The target is Crystal protein ET79, from an unclassified Kitasatospora, possibly just one domain of it: MQKIRTLAASAIACGALVLTAAPAQARPAAVPVAAAAVPVTAAAAVPAADEAARSTWVTVFNKTTKPLALAGNRLLHGCWMDNRTPQSWVNSRGAVMFASESCGFMTGTEGEVTYNINEGGQVHLTWNNPYSGANSYTCTVPSGYSCVYSGGSGNSAQVTFTFTKD

The starting binder is a 71-residue minibinder with two helices: NDDDEMEIFQNELEELMEFQREMEEEMEKEKKKASSEEEKEELEEEEEERERQYQEMIKWIEDMMKEREKQ

Here is the predicted structure of the unmutated complex.
């Protein structure tokens, strides 16, 4: 975990590192290595990004006095969107935004993010926007905390997780 | 559905601005409760860092909205 925090700190230029990958105007052709599960079809993707068949846009609000450190993230389906990869740190009373999308033919997007809560415990959140079926979400937190979500319907789904101290 | 991203960006911006306002109010209450000047300075440094991040996120969202409008 300490090594992960060090790597996360170098990625704290949240948005800024995403911006260097982000001349988003070339986004479809510049699908990063994280999309290695789905081959990039560069010739068709030179213009601005084609809209994916499924996307999940996540906002996390941390209403607590405890910062959150990214402990892990994984996509079971789909790719991280350009300029929307998970940031390494969520300030106390802070926010982060990230998003994944289907990449490839007739597929969905599904993923998970885990944060270490400063001074102990973890926040574990999941999303699934399947090609067929209903969207689903979870947010698991230690006792003494609450996490709720709102929104999240549709093929281009926007979901907001709110993490609070009881 | 093709316009969904613009609606998403608008909602993101609205939610972030409301959250920022709510957290500013909470931070002001915390500063009033601070028991020492050192504690108050720490809270102010935390607030400044968070404010920089909010502004970067707001600009980031606004830039994406501008790019989407050109398409």
């Amino acid at each position: 975990m300490q090594k992960i925090r060090t790597l996360a700190a170098s990625a704290i230029a949240c948005g800024a590192l995403v911006l260097t990958a982000a001349p988003a105007q070339a986004r479809p052709a510049a699908v990063p290595v994280a999309a290695a599960a789905v081959p990039v079809t560069a010739a068709a993707a030179v213009p601005a990004a084609d809209e994916a068949a499924r996307s999940t846009w996540v906002t996390v609000f941390n209403k607590t006095t405890k910062p959150l450190a990214l402990a892990g993230n994984r996509l079971l389906h789909g790719c991280w969107m350009d300029n929307r990869t998970p940031q390494s740190w969520v300030n106390s009373r802070g926010a982060v935004m990230f998003a994944s999308e289907s990449c490839g033919f007739m597929t969905g997007t599904e993923g998970e993010v885990t944060y270490n809560i400063n001074e102990g415990g973890q926040v574990h959140l999941t999303w699934n926007n399947p090609y067929s079926g209903a969207n689903s979400y979870t947010c698991t937190v230690p006792s003494g905390y609450s996490c709720v979500y709102s929104g999240g319907s549709g093929n281009s789904a926007q979901v907001t997780f709110t993490f609070t101290k009881d | 559905n093709d316009d969904d991203e613009m609606e998403i960006f608008q909602n993101e911006l609205e939610e972030l601005m409301e959250f920022q306002r709510e957290m500013e109010e909470e931070m002001e209450k915390e500063k009033k409760k601070a028991s020492s000047e050192e504690e108050k300075e720490e809270l102010e440094e935390e607030e400044e860092e968070r404010e920089r991040q909010y502004q970067e996120m707001i600009k980031w969202i606004e830039d994406m909205m501008k790019e989407r409008e050109k398409q």

The site is a set of target strands carrying W57, F61, R93, M97 and Q158, flanked by loops carrying K63, R84, N91 and S92. The binder's first helix runs from W57 past F61 to R93, and its second lies along N91 to M97 and R84. All structures and effects on binding here are a prediction model's presumably reasonable guesses, not measurements. Substitutions always refer to the binder, and each step is compared with the best design so far.

What do D4L, E15Y, Y54K and W60R do together? In the starting design, D4 touches target S156, E15 meets F61 and T160, Y54 hydrogen-bonds to the R93 backbone, and W60 rests on R84. The variant ranks worse. R60 forms hydrogen bonds around target R84 and Q87, but L4 and K54 find no steady partner, and binder E5 and I8 leave target W57. The losses probably outweigh the new bonds.

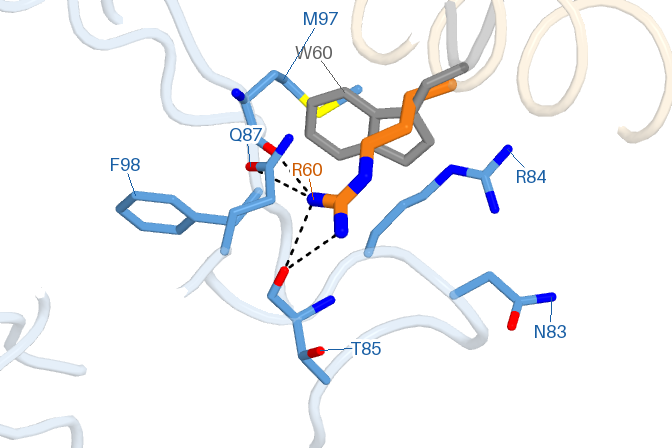
W60R near target R84, Q87 and M97, with the old side chain in gray (overlaid on the new pose), the new one in orange and the target in blue. Throughout, dashed lines are the polar contacts of just the one model drawn; the discussion ignores those that don't recur across predictions.

How about D2E, E12P, E15D and E46D? D2 has no steady contact, E12 pairs with target R84 and touches M97, E15 meets F61 and T160, and E46 bonds to S92. The modelled interface deteriorates. D46 still bonds to the target, but P12 loses the salt bridge and D15 loses T160. Proline may also distort the helix, whose start leaves target W57.

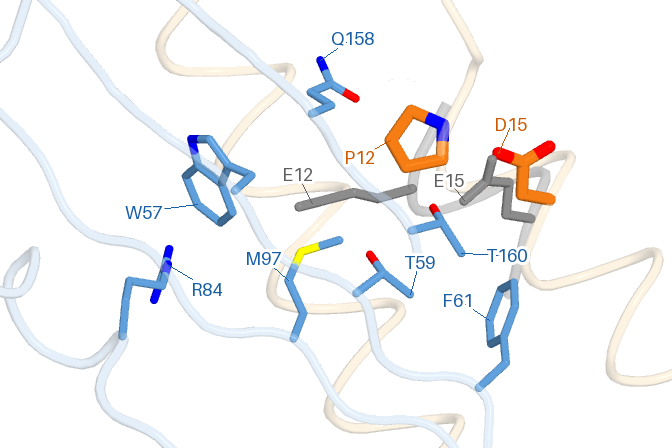
E12P and E15D with target F61, R84, M97 and Q158.

What happens with N1H and E12N? N1 only grazes target E51, while E12 reaches R84 and M97. Predicted affinity falls. N12 turns to target T59 and Q158, and binder E5 and I8 lose W57, which may be the real cost.

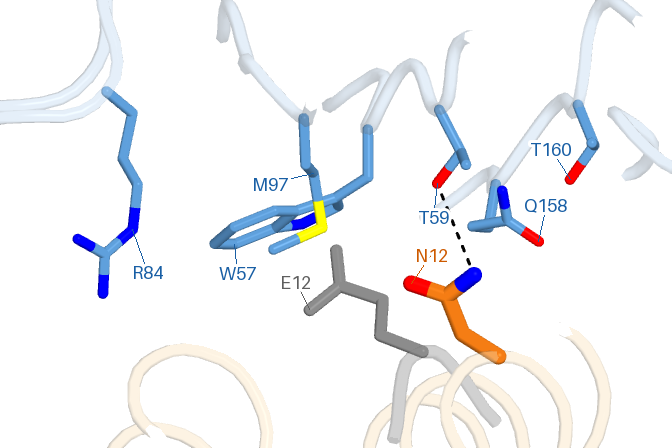
E12N with target T59, R84, M97 and Q158.

Where do E5P, N11G, R50K and I61V lead? The old residues contact, in order, target W57, Q158, the S92–R93 pair and M97. The result is far inferior by the score, and the model cannot place the binder with confidence. Proline and glycine both tend to destabilize helices, a plausible cause.

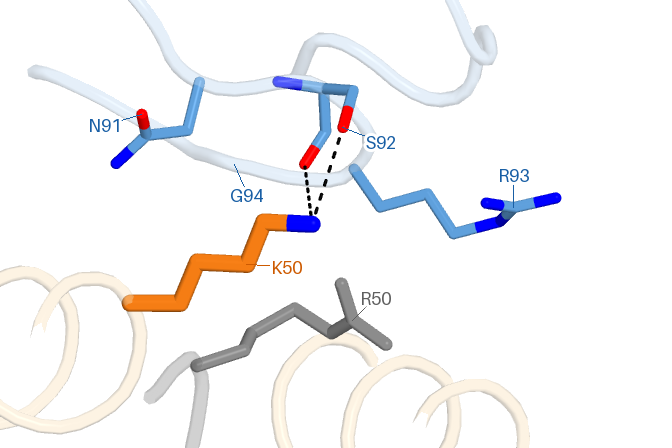
R50K with target N91, S92 and R93.

What if E26R and E46K reverse two charges? E26 forms a salt bridge with target R93, and E46 bonds to neighboring S92. Predicted affinity falls steeply. The binder docks differently, with R26 beside target W57 and E101. Positive charges facing target R93 probably disfavor the original placement.

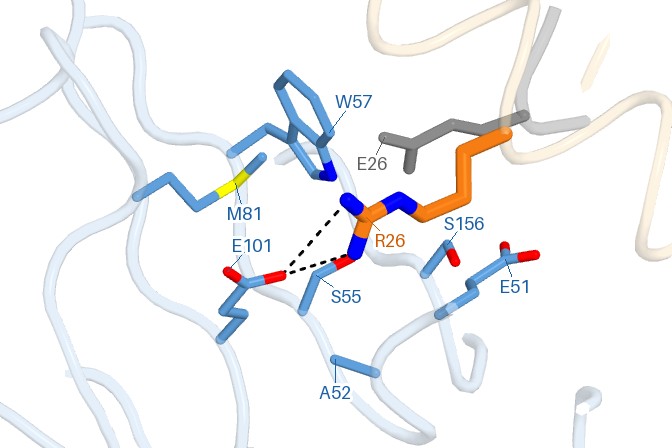
E26R with target W57, E101 and S156, the old binder overlaid on the new pose.

How do E12K, R50Q, Y54F and R68Y fare? E12 pairs with target R84, R50 contacts S92 and R93, Y54 bonds to the R93 backbone, and R68 has no steady partner. This design ranks far worse. Q50 bonds to the target R93 backbone, but K12 cannot pair with R84, and F54, lacking a hydroxyl, loses its hold. Both losses may contribute, as may binder E5 and I8 leaving target W57.

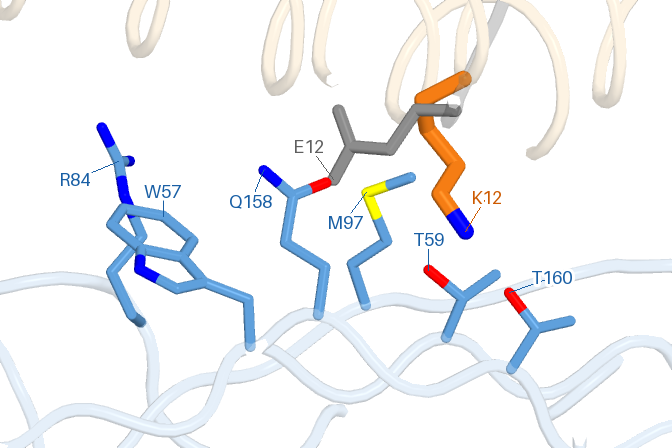
E12K with target R84, M97 and T160.

And E12Q with R50K? These replace the partners of target R84 and M97, and of S92 and R93. The score is about the same. Q12 lies against target M97 and Q158, K50 stays on R93, and binder Q53 gains bonds to the W89 and N91 backbone. The position 12 salt bridge therefore looks dispensable.

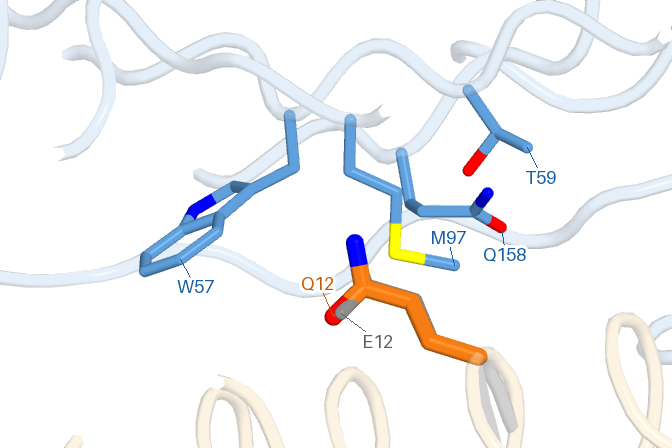
E12Q with target M97 and Q158, the old binder overlaid on the new pose.

What comes of E5L, F19W, E49Q and R50E? E5 touches target W57, F19 nestles among F61, K63 and R93 to A95, E49 skims N91, and R50 contacts S92 and R93. The modelled interface deteriorates sharply. Although E50 pairs with target R93, W19 keeps only R93 and G94, and L5 moves to S156. Tryptophan may be too bulky for the phenylalanine's niche.

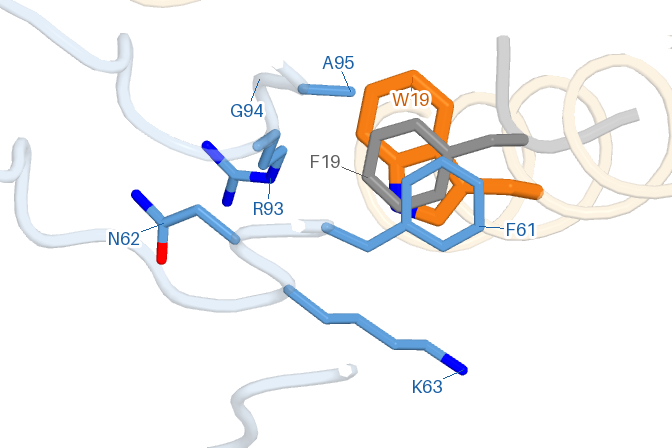
F19W with target F61, K63, R93, G94 and A95.

What about N1I, F19Q, Q53L and R68Y? N1 and R68 make little or no contact, F19 fills its niche by target F61, and Q53 bonds to N91. The variant ranks far worse, and no reliable docking emerges. Losing the aromatic ring is a reasonable suspect, though Q53L also removes a polar partner.

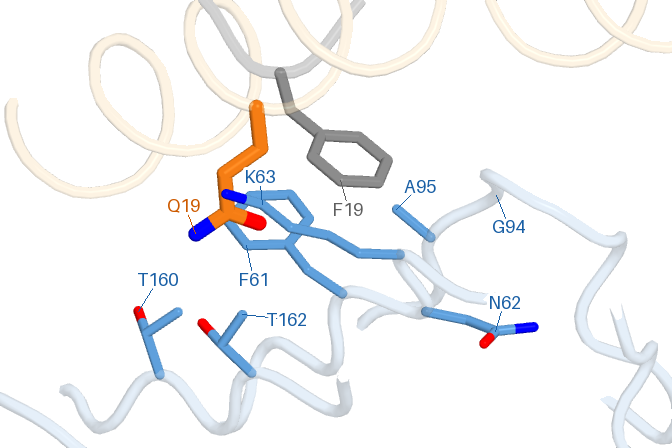
F19Q with target F61, K63, G94 and A95, overlaid on the earlier pose.

How does the site respond to I8L, E12W, E15R and E56I? I8 contacts target W57 and Q158, E12 meets R84 and M97, E15 meets F61 and T160, and E56 has no steady partner. Predicted affinity drops a long way. W12 spreads over target W57, M97 and Q158, but L8 and R15 hardly reach the surface. The large ring may be propping its neighbors away.

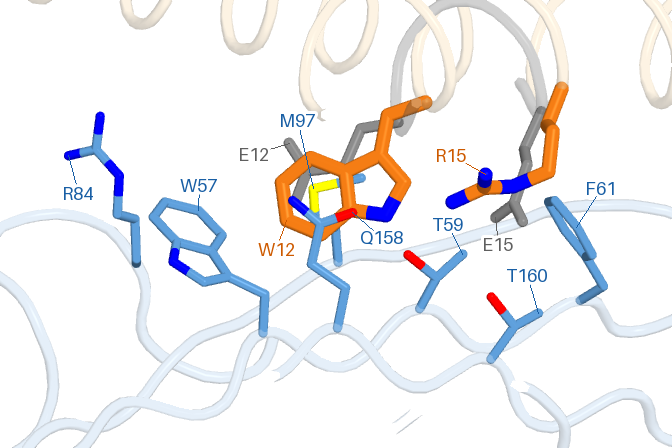
E12W and E15R with target W57, F61, M97 and Q158.

What follows from E15D, E26S, E46Q and Q53R? The originals bond to target T160, R93, S92 and N91, respectively. By the score, this is much inferior. The contacts rearrange, with D15 at target R84, S26 at S156 and R53 at Q158. Removing acids around target R93 plausibly frees the binder to slide.

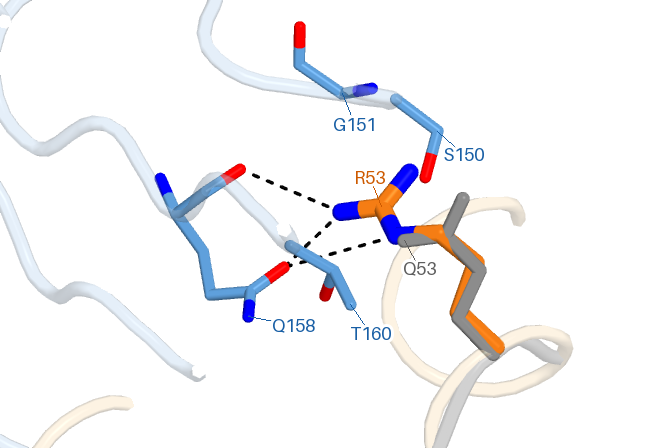
Q53R with target S150, Q158 and T160, the old binder overlaid on the new pose.

What is the effect of I8S, L16W, F19Y and E22Y? I8 lies on target W57, L16 on M97 and F19 by F61, while E22 pairs with K63. The ranking hardly moves, yet the binder sits differently. W16 now covers target F61, G94 and A95, and Y19 touches only R93. One ring seems to stand in for another.

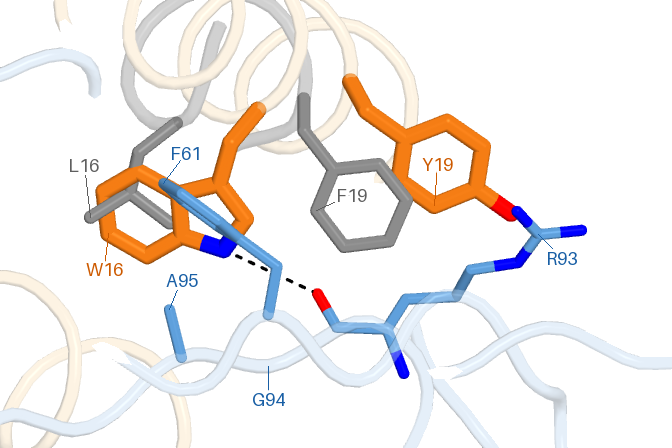
F19Y and L16W with target F61, R93, G94 and A95, the old binder overlaid on the new pose.

How do E5Y, F19I, E22Y and W60Y turn out? The old side chains meet target W57, the F61 niche, K63 and R84, respectively. The design ranks far worse, with no dependable placement. This time no ring arrives at position 16 to replace F19, which may explain the difference.

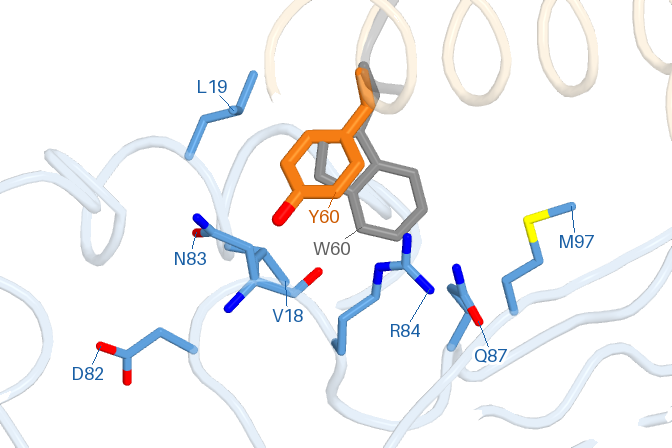
W60Y with target N83, R84, Q87 and M97, overlaid on the earlier pose.

What do R50N and R68V bring? R50 bonds to the target S92 backbone and lies against R93, while R68 has no steady contact. The modelled interface improves, and this becomes the best design so far. N50 keeps the backbone bond, and binder M27 gains contact with target R93. Removing a positive charge beside that arginine may help, but R50Q and R50E appeared in poorly ranked combinations, and V68, though it makes no steady contact, could share the credit.

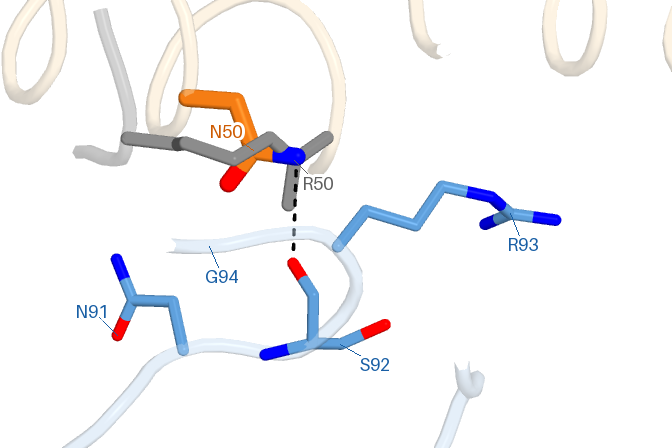
R50N with target N91, S92 and R93.

With those carried forward, what do E26Q and M64E do? E26 pairs with target R93, and M64 rests on R84. Predicted affinity falls. E64 gains a salt bridge to target R84 and touches W57, but Q26 offers R93 only a hydrogen bond, and binder I8 loses W57 and Q158. The weakened charge pairing may be responsible.

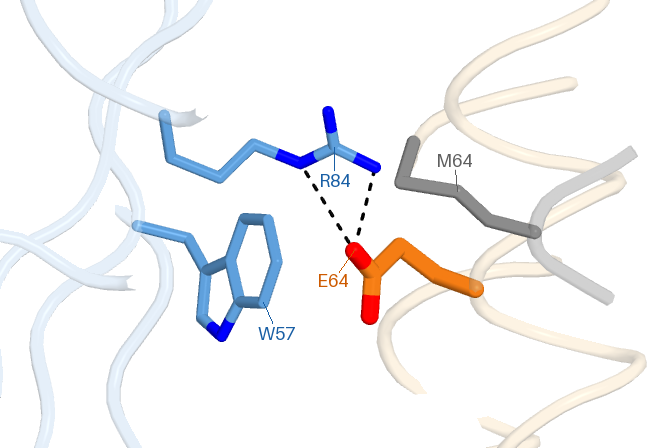
M64E with target W57 and R84.

What about E46R and E49Q? In the current design, E46 bonds to target S92 and pairs with R93, while E49 brushes N91. The variant is far inferior by the score. R46 keeps the S92 bond but loses the salt bridge, and binder I8 leaves target W57. As with E46K, repulsion from target R93 is a likely factor.

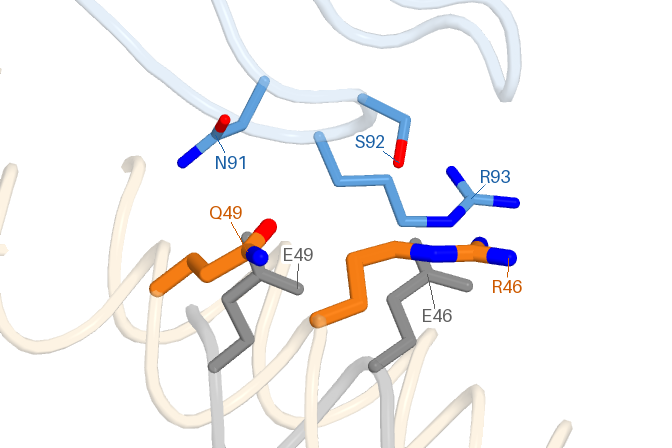
E49Q and E46R with target N91, S92 and R93.

How do M27N and E49D compare? M27 lies against target R93, and E49 is at the fringe near N91. Predicted affinity is essentially unchanged. Both new residues only graze the same partners, and binder E26 loses its salt bridge to target R93. That single bridge seems expendable here, perhaps because the nearby acids all remain.

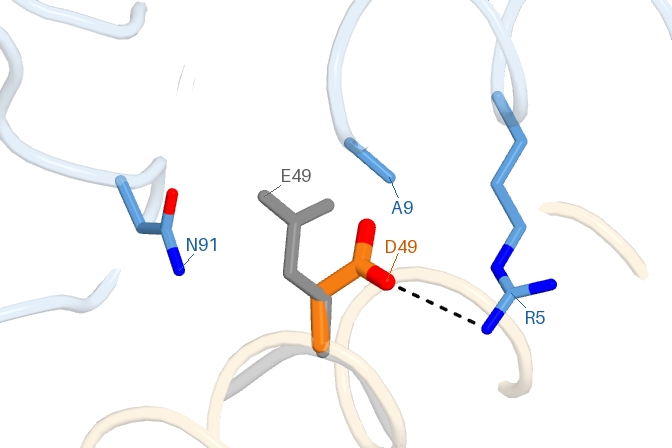
E49D with target R5, A9 and N91, the old binder overlaid on the new pose.

What happens with E12H, L16I, E22Y and E46D? E12 contacts target R84 and M97, L16 touches M97, E22 pairs with K63, and E46 meets S92 and R93. The modelled interface deteriorates badly. D46 keeps both partners, H12 bonds to target T59 and Q158, and I16 moves to F61. Y22 cannot form the salt bridge, and binder I8 loses target W57 and Q158, either of which could matter.

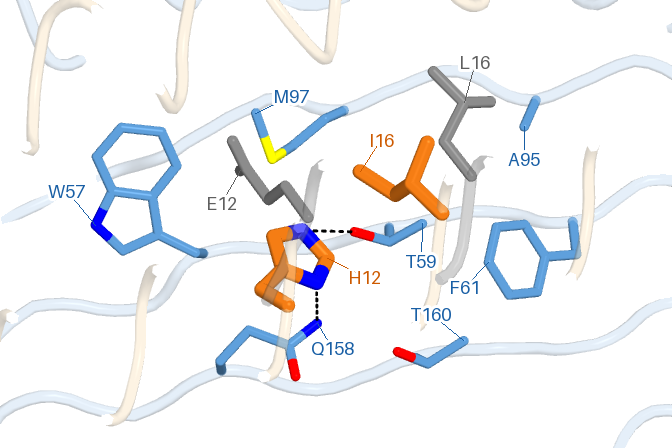
E12H and L16I with target T59, F61, M97 and Q158.

And I8M, E15Q, W60Q and M64E? I8 contacts target W57 and Q158, E15 meets F61 and T160, and W60 and M64 both rest on R84. The design ranks better and becomes the best design so far. M8 spans target W57, A157 and Q158, Q15 keeps its predecessor's partners, and Q60 contacts R84 and M97. E64 touches target W57 and takes over the R84 salt bridge as binder E12 turns to T59. Flexible methionine may preserve the W57 contact that position 8 lost when M64E came with E26Q, though no substitution is tested alone.

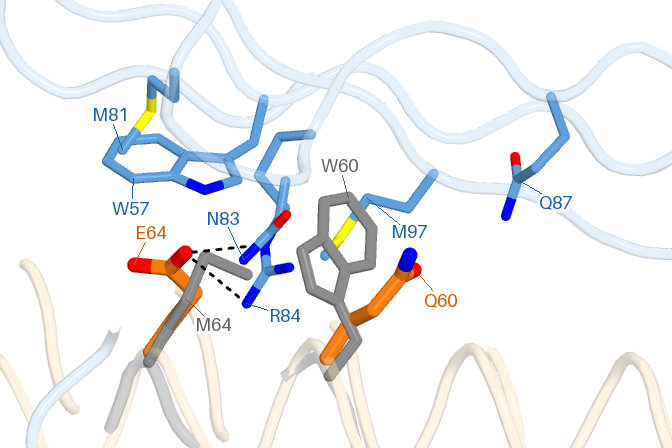
W60Q and M64E with target W57, R84 and M97, the old binder overlaid on the new pose.

That design is the best overall. It carries I8M, E15Q, R50N, W60Q, M64E and R68V, ranks above the start and has a confidently predicted interface: NDDDEMEMFQNELEQLMEFQREMEEEMEKEKKKASSEEEKEELEEEEEENERQYQEMIKQIEDEMKEVEKQ

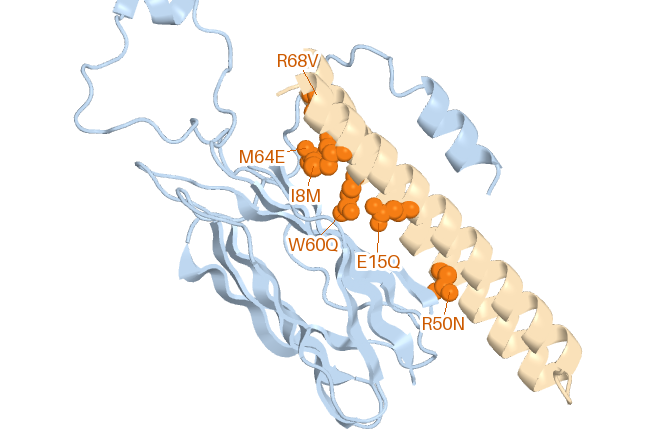
The whole final complex, with the target in pale blue, the binder in pale orange and the changed side chains as orange spheres.

The predictions favor a binder that holds both ends of this site. At one end, target W57 takes hydrophobic side chains, here binder M8 and F9, and many poorly ranked variants lose the contact from position 8. In the middle, the niche by target F61, G94 and A95 suits an aromatic ring, supplied by binder F19, while binder M57 and I61 cover target M97.

At the other end, the predictions favor acids at binder positions 26, 30 and 46 around target R93, with E22 facing target K63. Polar groups on binder N50, Q53 and Y54 meet the target's exposed backbone nearby. Target R84 accepts an acid from binder position 12 or 64, and target T160 a hydrogen bond from glutamate or glutamine at position 15.

They disfavor positive charges at binder positions 26 and 46, proline or glycine within the first helix, and replacing F19 without another ring to fill its place. Since every step combines substitutions, these are patterns across designs rather than proven effects of single residues.